# Shaping a nanobody against ribosomal protein uL18

The target is bacterial uL18, a protein of the large ribosomal subunit. Its site spans several strands and the neighboring loops and helices.

Target sequence: MKNKKLLKKELRKKRIRSKIQGSDKKPRLSVYRSSKHIYAQVINDSKSETLVSVNDREVKDEKKRSKMEIALESGKIIAQKAIKQKIHEVVFDRNGNKYHGRVKALAEGAREGGLKF

Starting nanobody: QVKLEESGGGSVQAGGSLRLSCAASGHTFIILLGGWFRQVPGKEREGVARIKISSGYTWYADSVRDRFTISQDNAKNTVYLQMNSLKLEDTAIYYCTLLVIIIDEGFKPIFVWGQGTQVTVSS

Modelled complex:
Amino acid sequence: MKNKKLLKKELRKKRIRSKIQGSDKKPRLSVYRSSKHIYAQVINDSKSETLVSVNDREVKDEKKRSKMEIALESGKIIAQKAIKQKIHEVVFDRNGNKYHGRVKALAEGAREGGLKF
Amino acid sequence: QVKLEESGGGSVQAGGSLRLSCAASGHTFIILLGGWFRQVPGKEREGVARIKISSGYTWYADSVRDRFTISQDNAKNTVYLQMNSLKLEDTAIYYCTLLVIIIDEGFKPIFVWGQGTQVTVSS
Repeated sequence: MKNKKLLKKELRKKRIRSKIQGSDKKPRLSVYRSSKHIYAQVINDSKSETLVSVNDREVKDEKKRSKMEIALESGKIIAQKAIKQKIHEVVFDRNGNKYHGRVKALAEGAREGGLKF
Repeated sequence: QVKLEESGGGSVQAGGSLRLSCAASGHTFIILLGGWFRQVPGKEREGVARIKISSGYTWYADSVRDRFTISQDNAKNTVYLQMNSLKLEDTAIYYCTLLVIIIDEGFKPIFVWGQGTQVTVSS
């Protein structure tokens, strides 16, 4: 027997998290994570345009960094690319992932690299 | 490469309905976001509807809210735009766009665009 109230609460949480939209003025920093890789991009949703992006293979490190360290550095890189394009402020979109682990590390790297969100 | 094939456009009287389809084919890919834009010649292209594939969250332009519905069929890699209660002002070229990740090409997300399909609404 389904708990209608609990189901309704879960759907509401999904709607709140998924309402994040970027614009010309404040684009969206979107993070996609797989089991092995992490990617991010800054998107203008109004134009369906990727402004800058990063994938974890851009972290040129032969010292076998952890996945967390690679995510942190990826965040710094995309922040640097964004600032070069005069983008200083974004809305962060974790695409349904929890704000934890590699997703959190990327966000923290982006903040350290100068992005405000 | 991922190719988009749009269909379902054409002419219809005001008050009528059309359903646009946008089917993606090509290399193995994941669709993250689907969207429809429209453009009247001589004007800027404007967003009509968007859907986040993973969550089902939708967005609509105010001019089409409650008349248009965007939806998806993941098994067919297809995004739809159901257009009801069509008005003369809805006449435009409609473009599909998808944000995809091409699995065999480094997992970089890219926007792919369709060629456009004409929708003409007459009185």

Every structure and change in binding described here is a computational prediction, unconfirmed by measurement. Each step modifies the parent, the best design so far. Substituted residues belong to the binder and their contact partners to the target. Numbering is sequential along each chain, rather than by antibody convention.

## Step 1

Problem: CDR2 Lys52 hydrogen-bonds to Ile20's backbone and pairs with Asp93, but sits near positive Arg28. CDR3 Phe107 rests against Tyr39. What follows from p.Lys52Tyr and p.Phe107Val?

Solution: Predicted binding is stronger, and this becomes the parent. Tyr52 lies against Arg28 and hydrogen-bonds to Asp45, Val107 grazes Tyr39, and binder Lys108 bonds to Ser53. Relieving charge repulsion may help, though neither substitution is isolated.

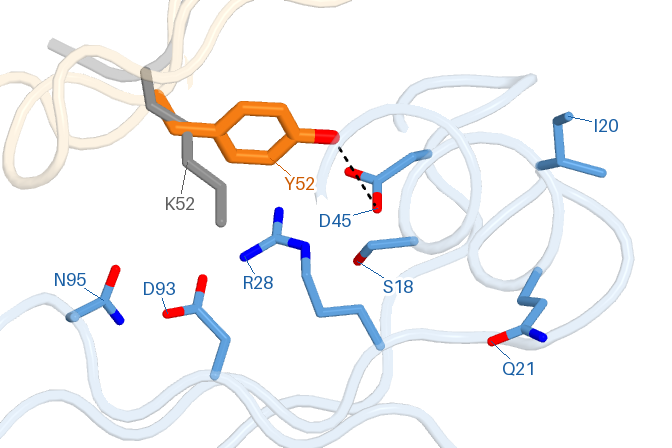
The p.Lys52Tyr substitution (old side chain gray, new orange) beside target Arg28, Asp45 and Asp93 (blue). In every panel, a dashed line is a polar contact in that particular model; the discussion ignores those that don't recur across predictions.

## Step 2

Problem: CDR1 Leu33 scarcely reaches Arg28 and Asp45, while CDR3 Gly106 hydrogen-bonds through its backbone to Asn55. How do p.Leu33Gln and p.Gly106Asp fare?

Solution: The calculation favors them, and both are kept. Gln33 hydrogen-bonds to Arg28 and Asp45, Asp106 brushes Asn55 and Arg57, and binder Arg50 regains a bond to Gln21. An amide, both donor and acceptor, plausibly suits those opposite charges.

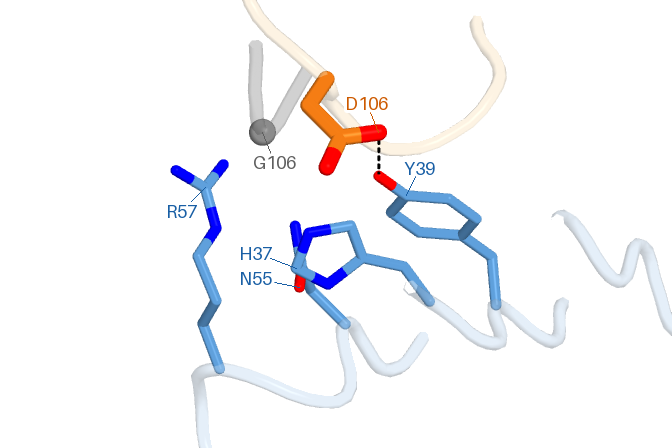
The p.Gly106Asp substitution beside target Asn55 and Arg57.

## Step 3

Problem: CDR2 Ser55 has no lasting partner, and CDR3 Leu99 leans on Gln41. What do p.Ser55Lys and p.Leu99Pro do?

Solution: Predicted binding is far weaker, and the binder cannot be placed reliably. Proline may distort the base of CDR3.

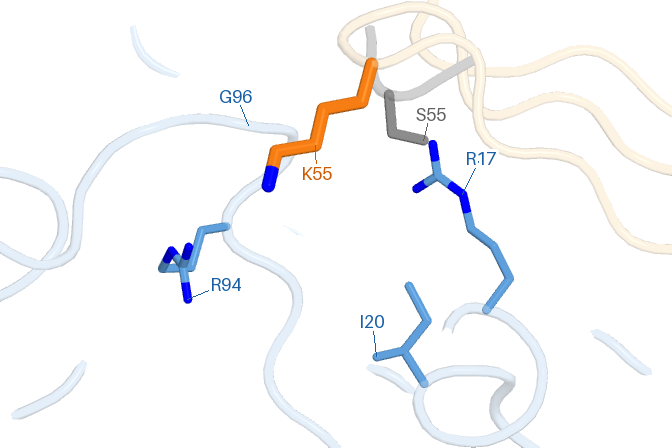
The p.Ser55Lys substitution beside target Arg17 and Arg94.

## Step 4

Problem: CDR1 Leu32 meets target Tyr32, and Asp106 brushes Asn55 and Arg57. What about p.Leu32Gly and p.Asp106Thr?

Solution: The predicted effect is roughly neutral, so the parent stays. Gly32 hardly reaches Tyr32 and Thr106 finds no steady partner, suggesting neither old contact is essential.

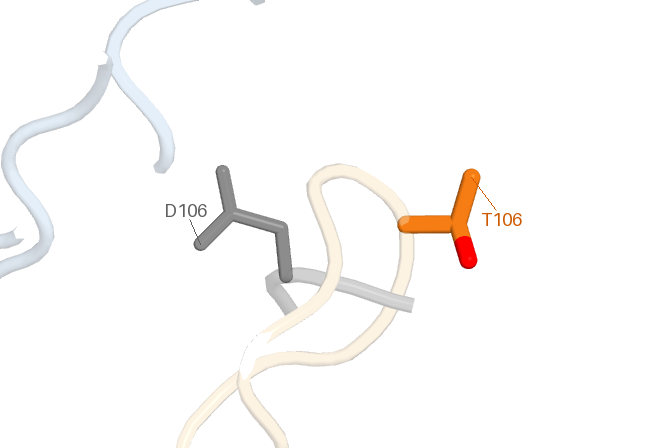
The p.Asp106Thr substitution, with the old binder overlaid on the new pose and no target residue close enough to draw.

## Step 5

Problem: In CDR3, Leu99 contacts Gln41 and Phe111 nestles against Ile43, Ser48 and Glu49. How do p.Leu99Val and p.Phe111Trp fare?

Solution: The calculation strongly disfavors them, yielding no dependable pose. Tryptophan may be too bulky, or valine too short.

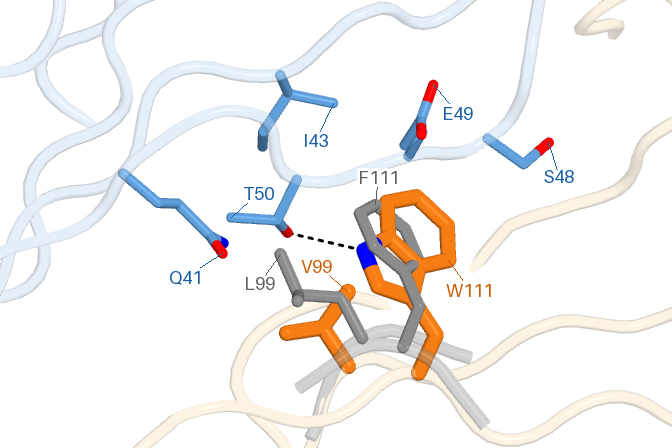
The p.Phe111Trp and p.Leu99Val substitutions beside target Gln41, Ile43 and Ser48.

## Step 6

Problem: Tyr52 now lies against Ile20 and Arg28, and CDR3 Ile101 against Tyr32. What follows from p.Tyr52Lys and p.Ile101Val?

Solution: Predicted binding is about unchanged, and the parent stays. Lys52 again pairs with Asp93 near Arg28, and Val101 keeps Tyr32. New packing by binder Lys108 on Tyr39 and Pro109 on Tyr32 may offset any loss.

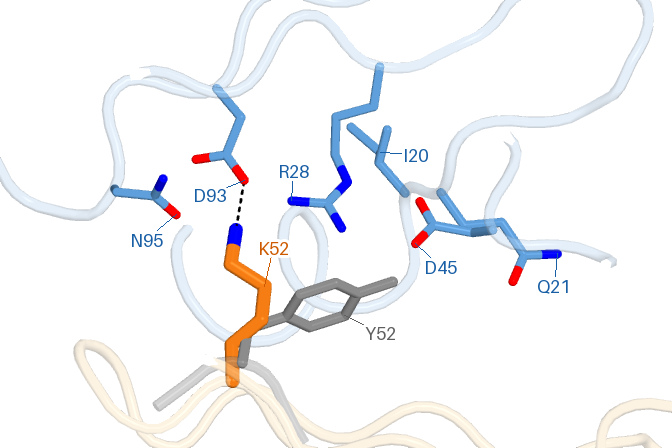
The p.Tyr52Lys substitution beside target Arg28 and Asp93.

## Step 7

Problem: CDR2 Arg50 lies along Asp45, hydrogen-bonding to its backbone and to Gln21. CDR3 Glu105 grazes Arg57. What do p.Arg50Phe and p.Glu105Arg do?

Solution: They are computed to be about neutral and are not kept. Phe50 still covers Asp45, Arg105 lacks a partner, and binder Gln33 loses its Asp45 bond. Packing may matter more than hydrogen bonding at position 50.

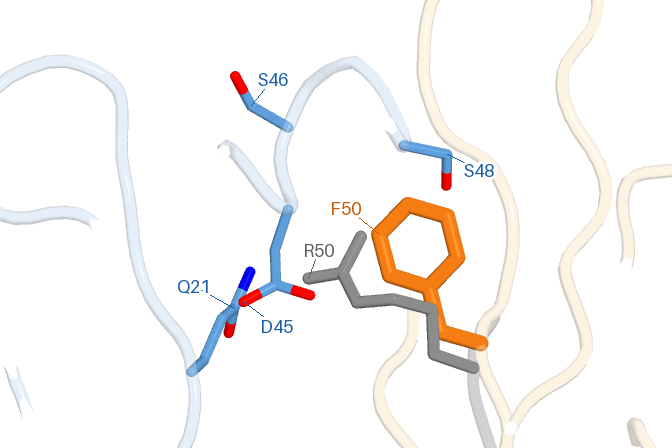
The p.Arg50Phe substitution beside target Gln21 and Asp45.

## Step 8

Problem: Arg50 engages Gln21 and Asp45, and Ile101 contacts Tyr32. What about p.Arg50Glu and p.Ile101Trp?

Solution: The predicted effect is strongly negative, leaving the placement uncertain. Asp45 may repel glutamate, and tryptophan may crowd Tyr32.

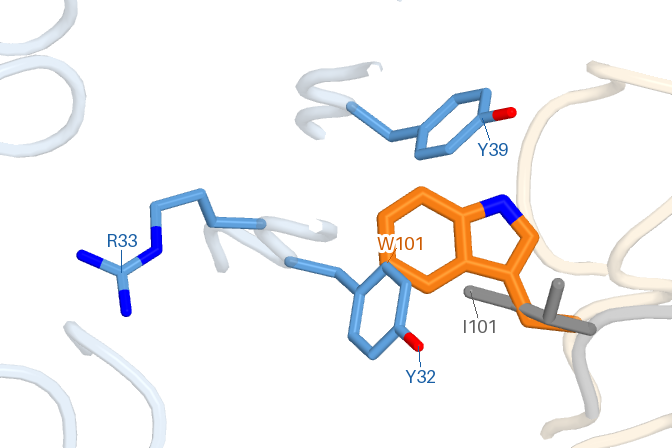
The p.Ile101Trp substitution overlaid on the parent's pose beside target Tyr32 and Tyr39.

## Step 9

Problem: In CDR2, Tyr52 touches Ile20 and Arg28, and Tyr57 touches Ile16 and Ile20. How do p.Tyr52Asp and p.Tyr57Val fare?

Solution: Predicted binding is weaker. Asp52 sits near Asp93, Val57 loses contact, and binder Gln33 no longer bonds to Asp45. Charge repulsion and lost packing are both plausible causes.

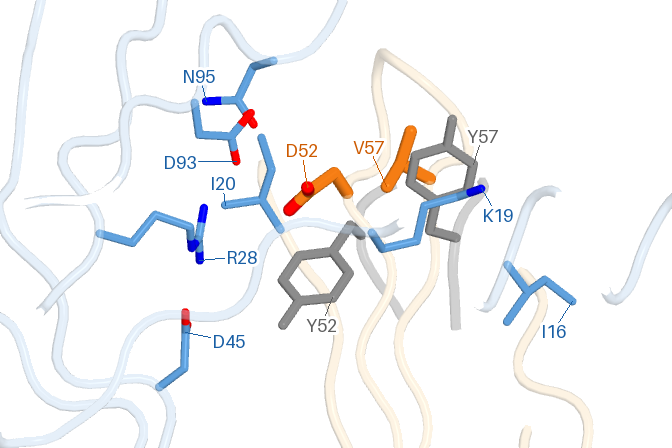
The p.Tyr52Asp and p.Tyr57Val substitutions beside target Ile16, Ile20 and Asp93.

## Step 10

Problem: Asp106 brushes Asn55 and Arg57, while CDR3 Pro109 rests on Tyr39 and Gln41. What follows from p.Asp106Gly and p.Pro109Tyr?

Solution: The pair is computed to be unfavorable. Gly106 grazes Arg57, while Tyr109 keeps proline's partners, adds Ala40 and hydrogen-bonds to Ser30. These contacts do not explain the decline; a loosened loop might.

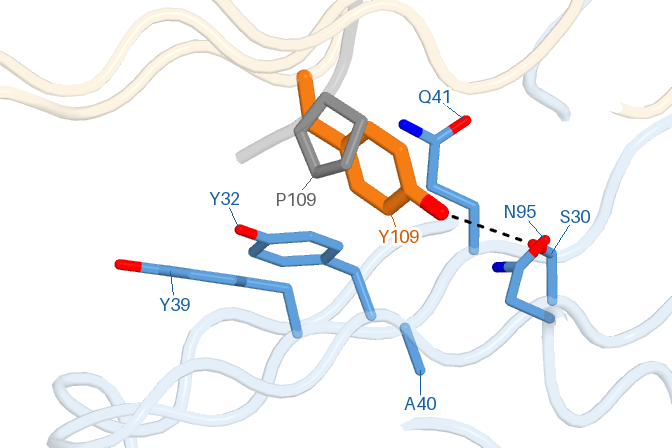
The p.Pro109Tyr substitution beside target Ser30, Tyr39 and Gln41.

## Step 11

Problem: CDR1 Ile30 only skims Tyr32, as CDR3 Lys108 does Ser53. What do p.Ile30Asn and p.Lys108Gly do?

Solution: The predicted effect is positive, giving a new parent. Asn30 has no steady partner and Gly108 just reaches Tyr39, so contacts offer little explanation. Glycine may ease the loop's turn.

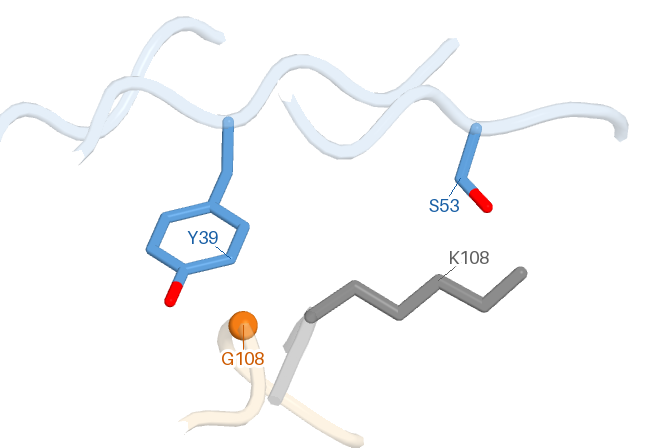
The p.Lys108Gly substitution beside target Tyr39 and Ser53.

## Step 12

Problem: Tyr57 now grazes Ser18 and Gln21, while Phe111 covers Ile43, Ser48 and Glu49. What about p.Tyr57Ile and p.Phe111Gly?

Solution: Predicted binding is much weaker, with no trustworthy pose. Removing the phenyl ring probably leaves a gap over Ile43.

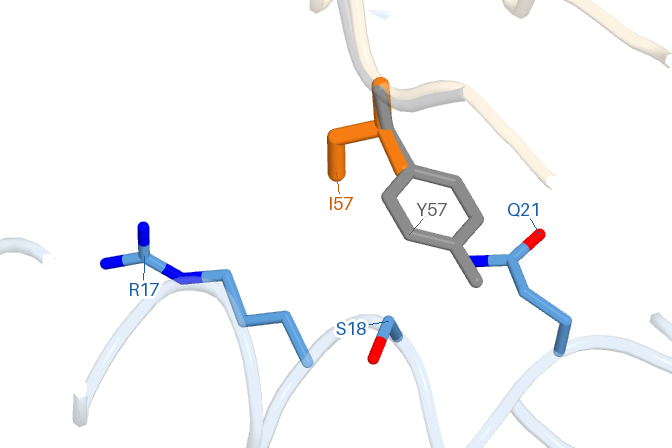
The p.Tyr57Ile substitution overlaid on the parent's pose beside target Ser18 and Gln21.

## Step 13

Problem: Starting from those same contacts, how do p.Tyr57Asn and p.Phe111Ser fare?

Solution: They are heavily disfavored by the calculation, and no clear complex emerges. Small, polar serine likely cannot replace the ring, though losing Tyr57 could contribute.

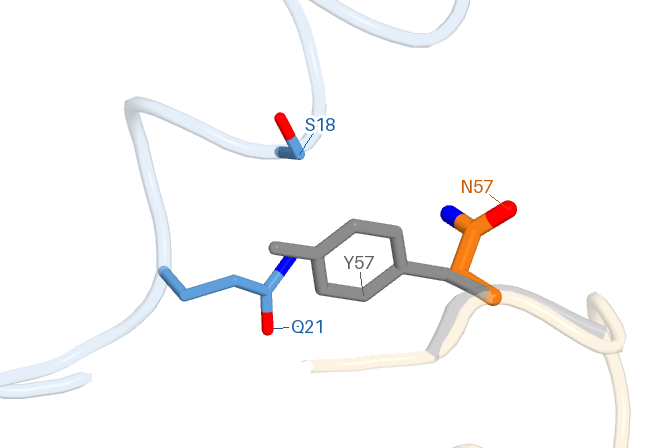
The p.Tyr57Asn substitution overlaid on the parent's pose beside target Ser18 and Gln21.

## Step 14

Problem: In CDR3, Thr97 lightly touches Ser48, and Gly108 skims Tyr39. What follows from p.Thr97Gln and p.Gly108Glu?

Solution: They are computed to be highly unfavorable. Gln97 presses against and hydrogen-bonds to Ser48, and Glu108 bonds to Ser53. Added bonds do not explain the loss; stripping water from these polar groups may cost more than it returns.

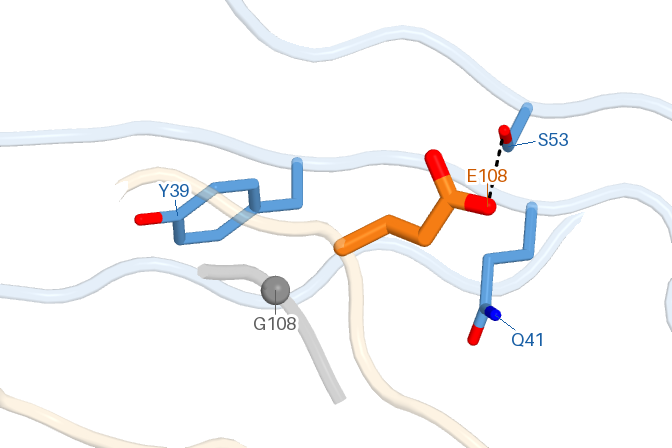
The p.Gly108Glu substitution beside target Tyr39 and Ser53.

## Step 15

Problem: Ile101 contacts Tyr32. Pro109 rests on Tyr32 and Tyr39, its backbone hydrogen-bonded to Gln41. What do p.Ile101Leu and p.Pro109Gly do?

Solution: The predicted effect is negative. Leu101 reaches both tyrosines, but Gly109 merely brushes Gln41 and Thr50, and binder Tyr52 loses its Asp45 bond. The loop probably misses proline's packing and rigidity.

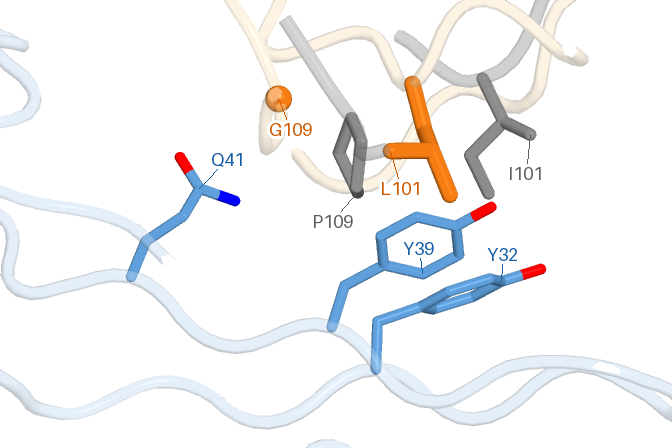
The p.Pro109Gly and p.Ile101Leu substitutions beside target Tyr32, Tyr39 and Gln41.

## Step 16

Problem: Tyr57 grazes Ser18 and Gln21, and Ile101 contacts Tyr32. What about p.Tyr57Lys and p.Ile101Arg?

Solution: The calculation disfavors them. Lys57 meets Arg17 and Gln21 and bonds to Ser18's backbone, Arg101 hydrogen-bonds to Tyr32, and binder Ser55 engages Arg17. These gains leave the result unexplained, though extra positive charge may suit this basic target poorly.

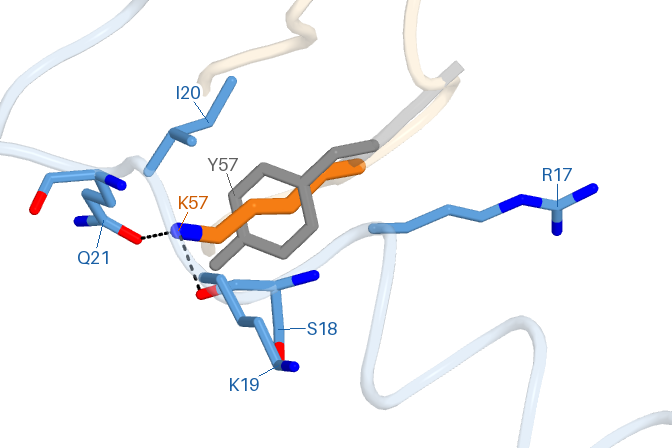
The p.Tyr57Lys substitution beside target Arg17, Ser18 and Gln21.

## Step 17

Problem: In CDR2, Arg50 and Ser54 hydrogen-bond to the backbones of Asp45 and Asn95, respectively. How do p.Arg50Asp and p.Ser54Asp fare?

Solution: Predicted binding is far weaker, without a reliable pose. As in step 8, an acid facing Asp45 is a likely cause.

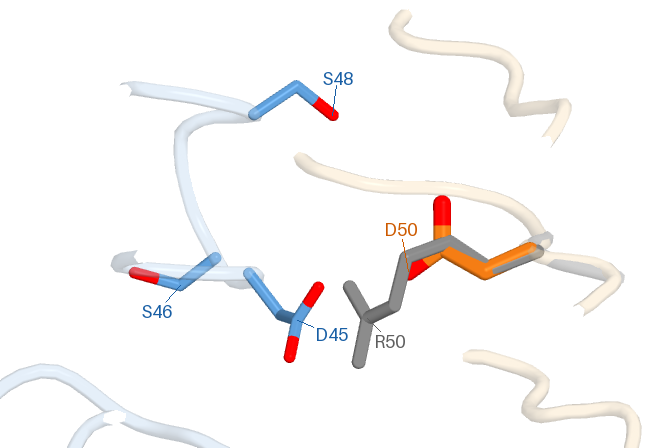
The p.Arg50Asp substitution overlaid on the parent's pose beside target Asp45.

## Step 18

Problem: Pro109 engages Tyr32, Tyr39 and Gln41, and Phe111 covers Ile43, Ser48 and Glu49. What follows from p.Pro109Tyr and p.Phe111Leu?

Solution: The predicted effect is sharply negative, and the placement is unresolved. Tyr109 accompanies a smaller loss in step 10, suggesting leucine replaces phenylalanine poorly.

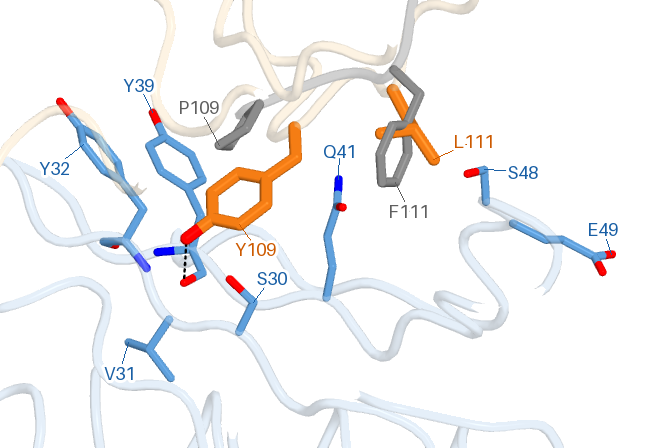
The p.Pro109Tyr and p.Phe111Leu substitutions beside target Tyr39, Gln41 and Ser48.

## What this target wants

The best design comes from step 11 and carries p.Ile30Asn, p.Leu33Gln, p.Lys52Tyr, p.Gly106Asp, p.Phe107Val and p.Lys108Gly. Its predicted binding is far stronger than the starting nanobody's, with moderate confidence in the interface.

Final sequence: QVKLEESGGGSVQAGGSLRLSCAASGHTFNILQGGWFRQVPGKEREGVARIYISSGYTWYADSVRDRFTISQDNAKNTVYLQMNSLKLEDTAIYYCTLLVIIIDEDVGPIFVWGQGTQVTVSS

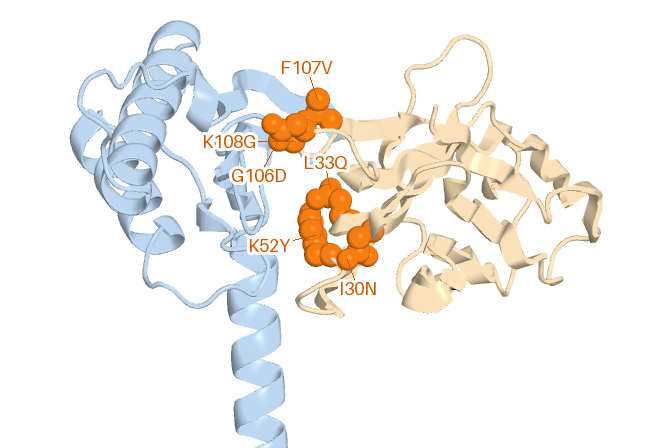
The final complex, with the target pale blue, the binder pale orange and substituted side chains as orange spheres.

Because substitutions come in pairs, individual roles remain inferences. The predictions favor a CDR3 with Phe111 over target Ile43, rigid Pro109 against target Tyr32 and Tyr39, and a modest aliphatic side chain at 101. Framework Phe37 and Trp113 add packing around target Ser48.

Around target Arg28 and Asp45, they favor binder Gln33 and Tyr52, with lysine apparently tolerated at 52, and arginine or phenylalanine at 50. Binder Asp106 pairs with target Arg57 in the final model.

The predictions argue against acids at binder positions 50 and 52, tryptophan or arginine at 101, and replacing Pro109 or Phe111. Extra hydrogen bonds alone do not ensure stronger predicted binding.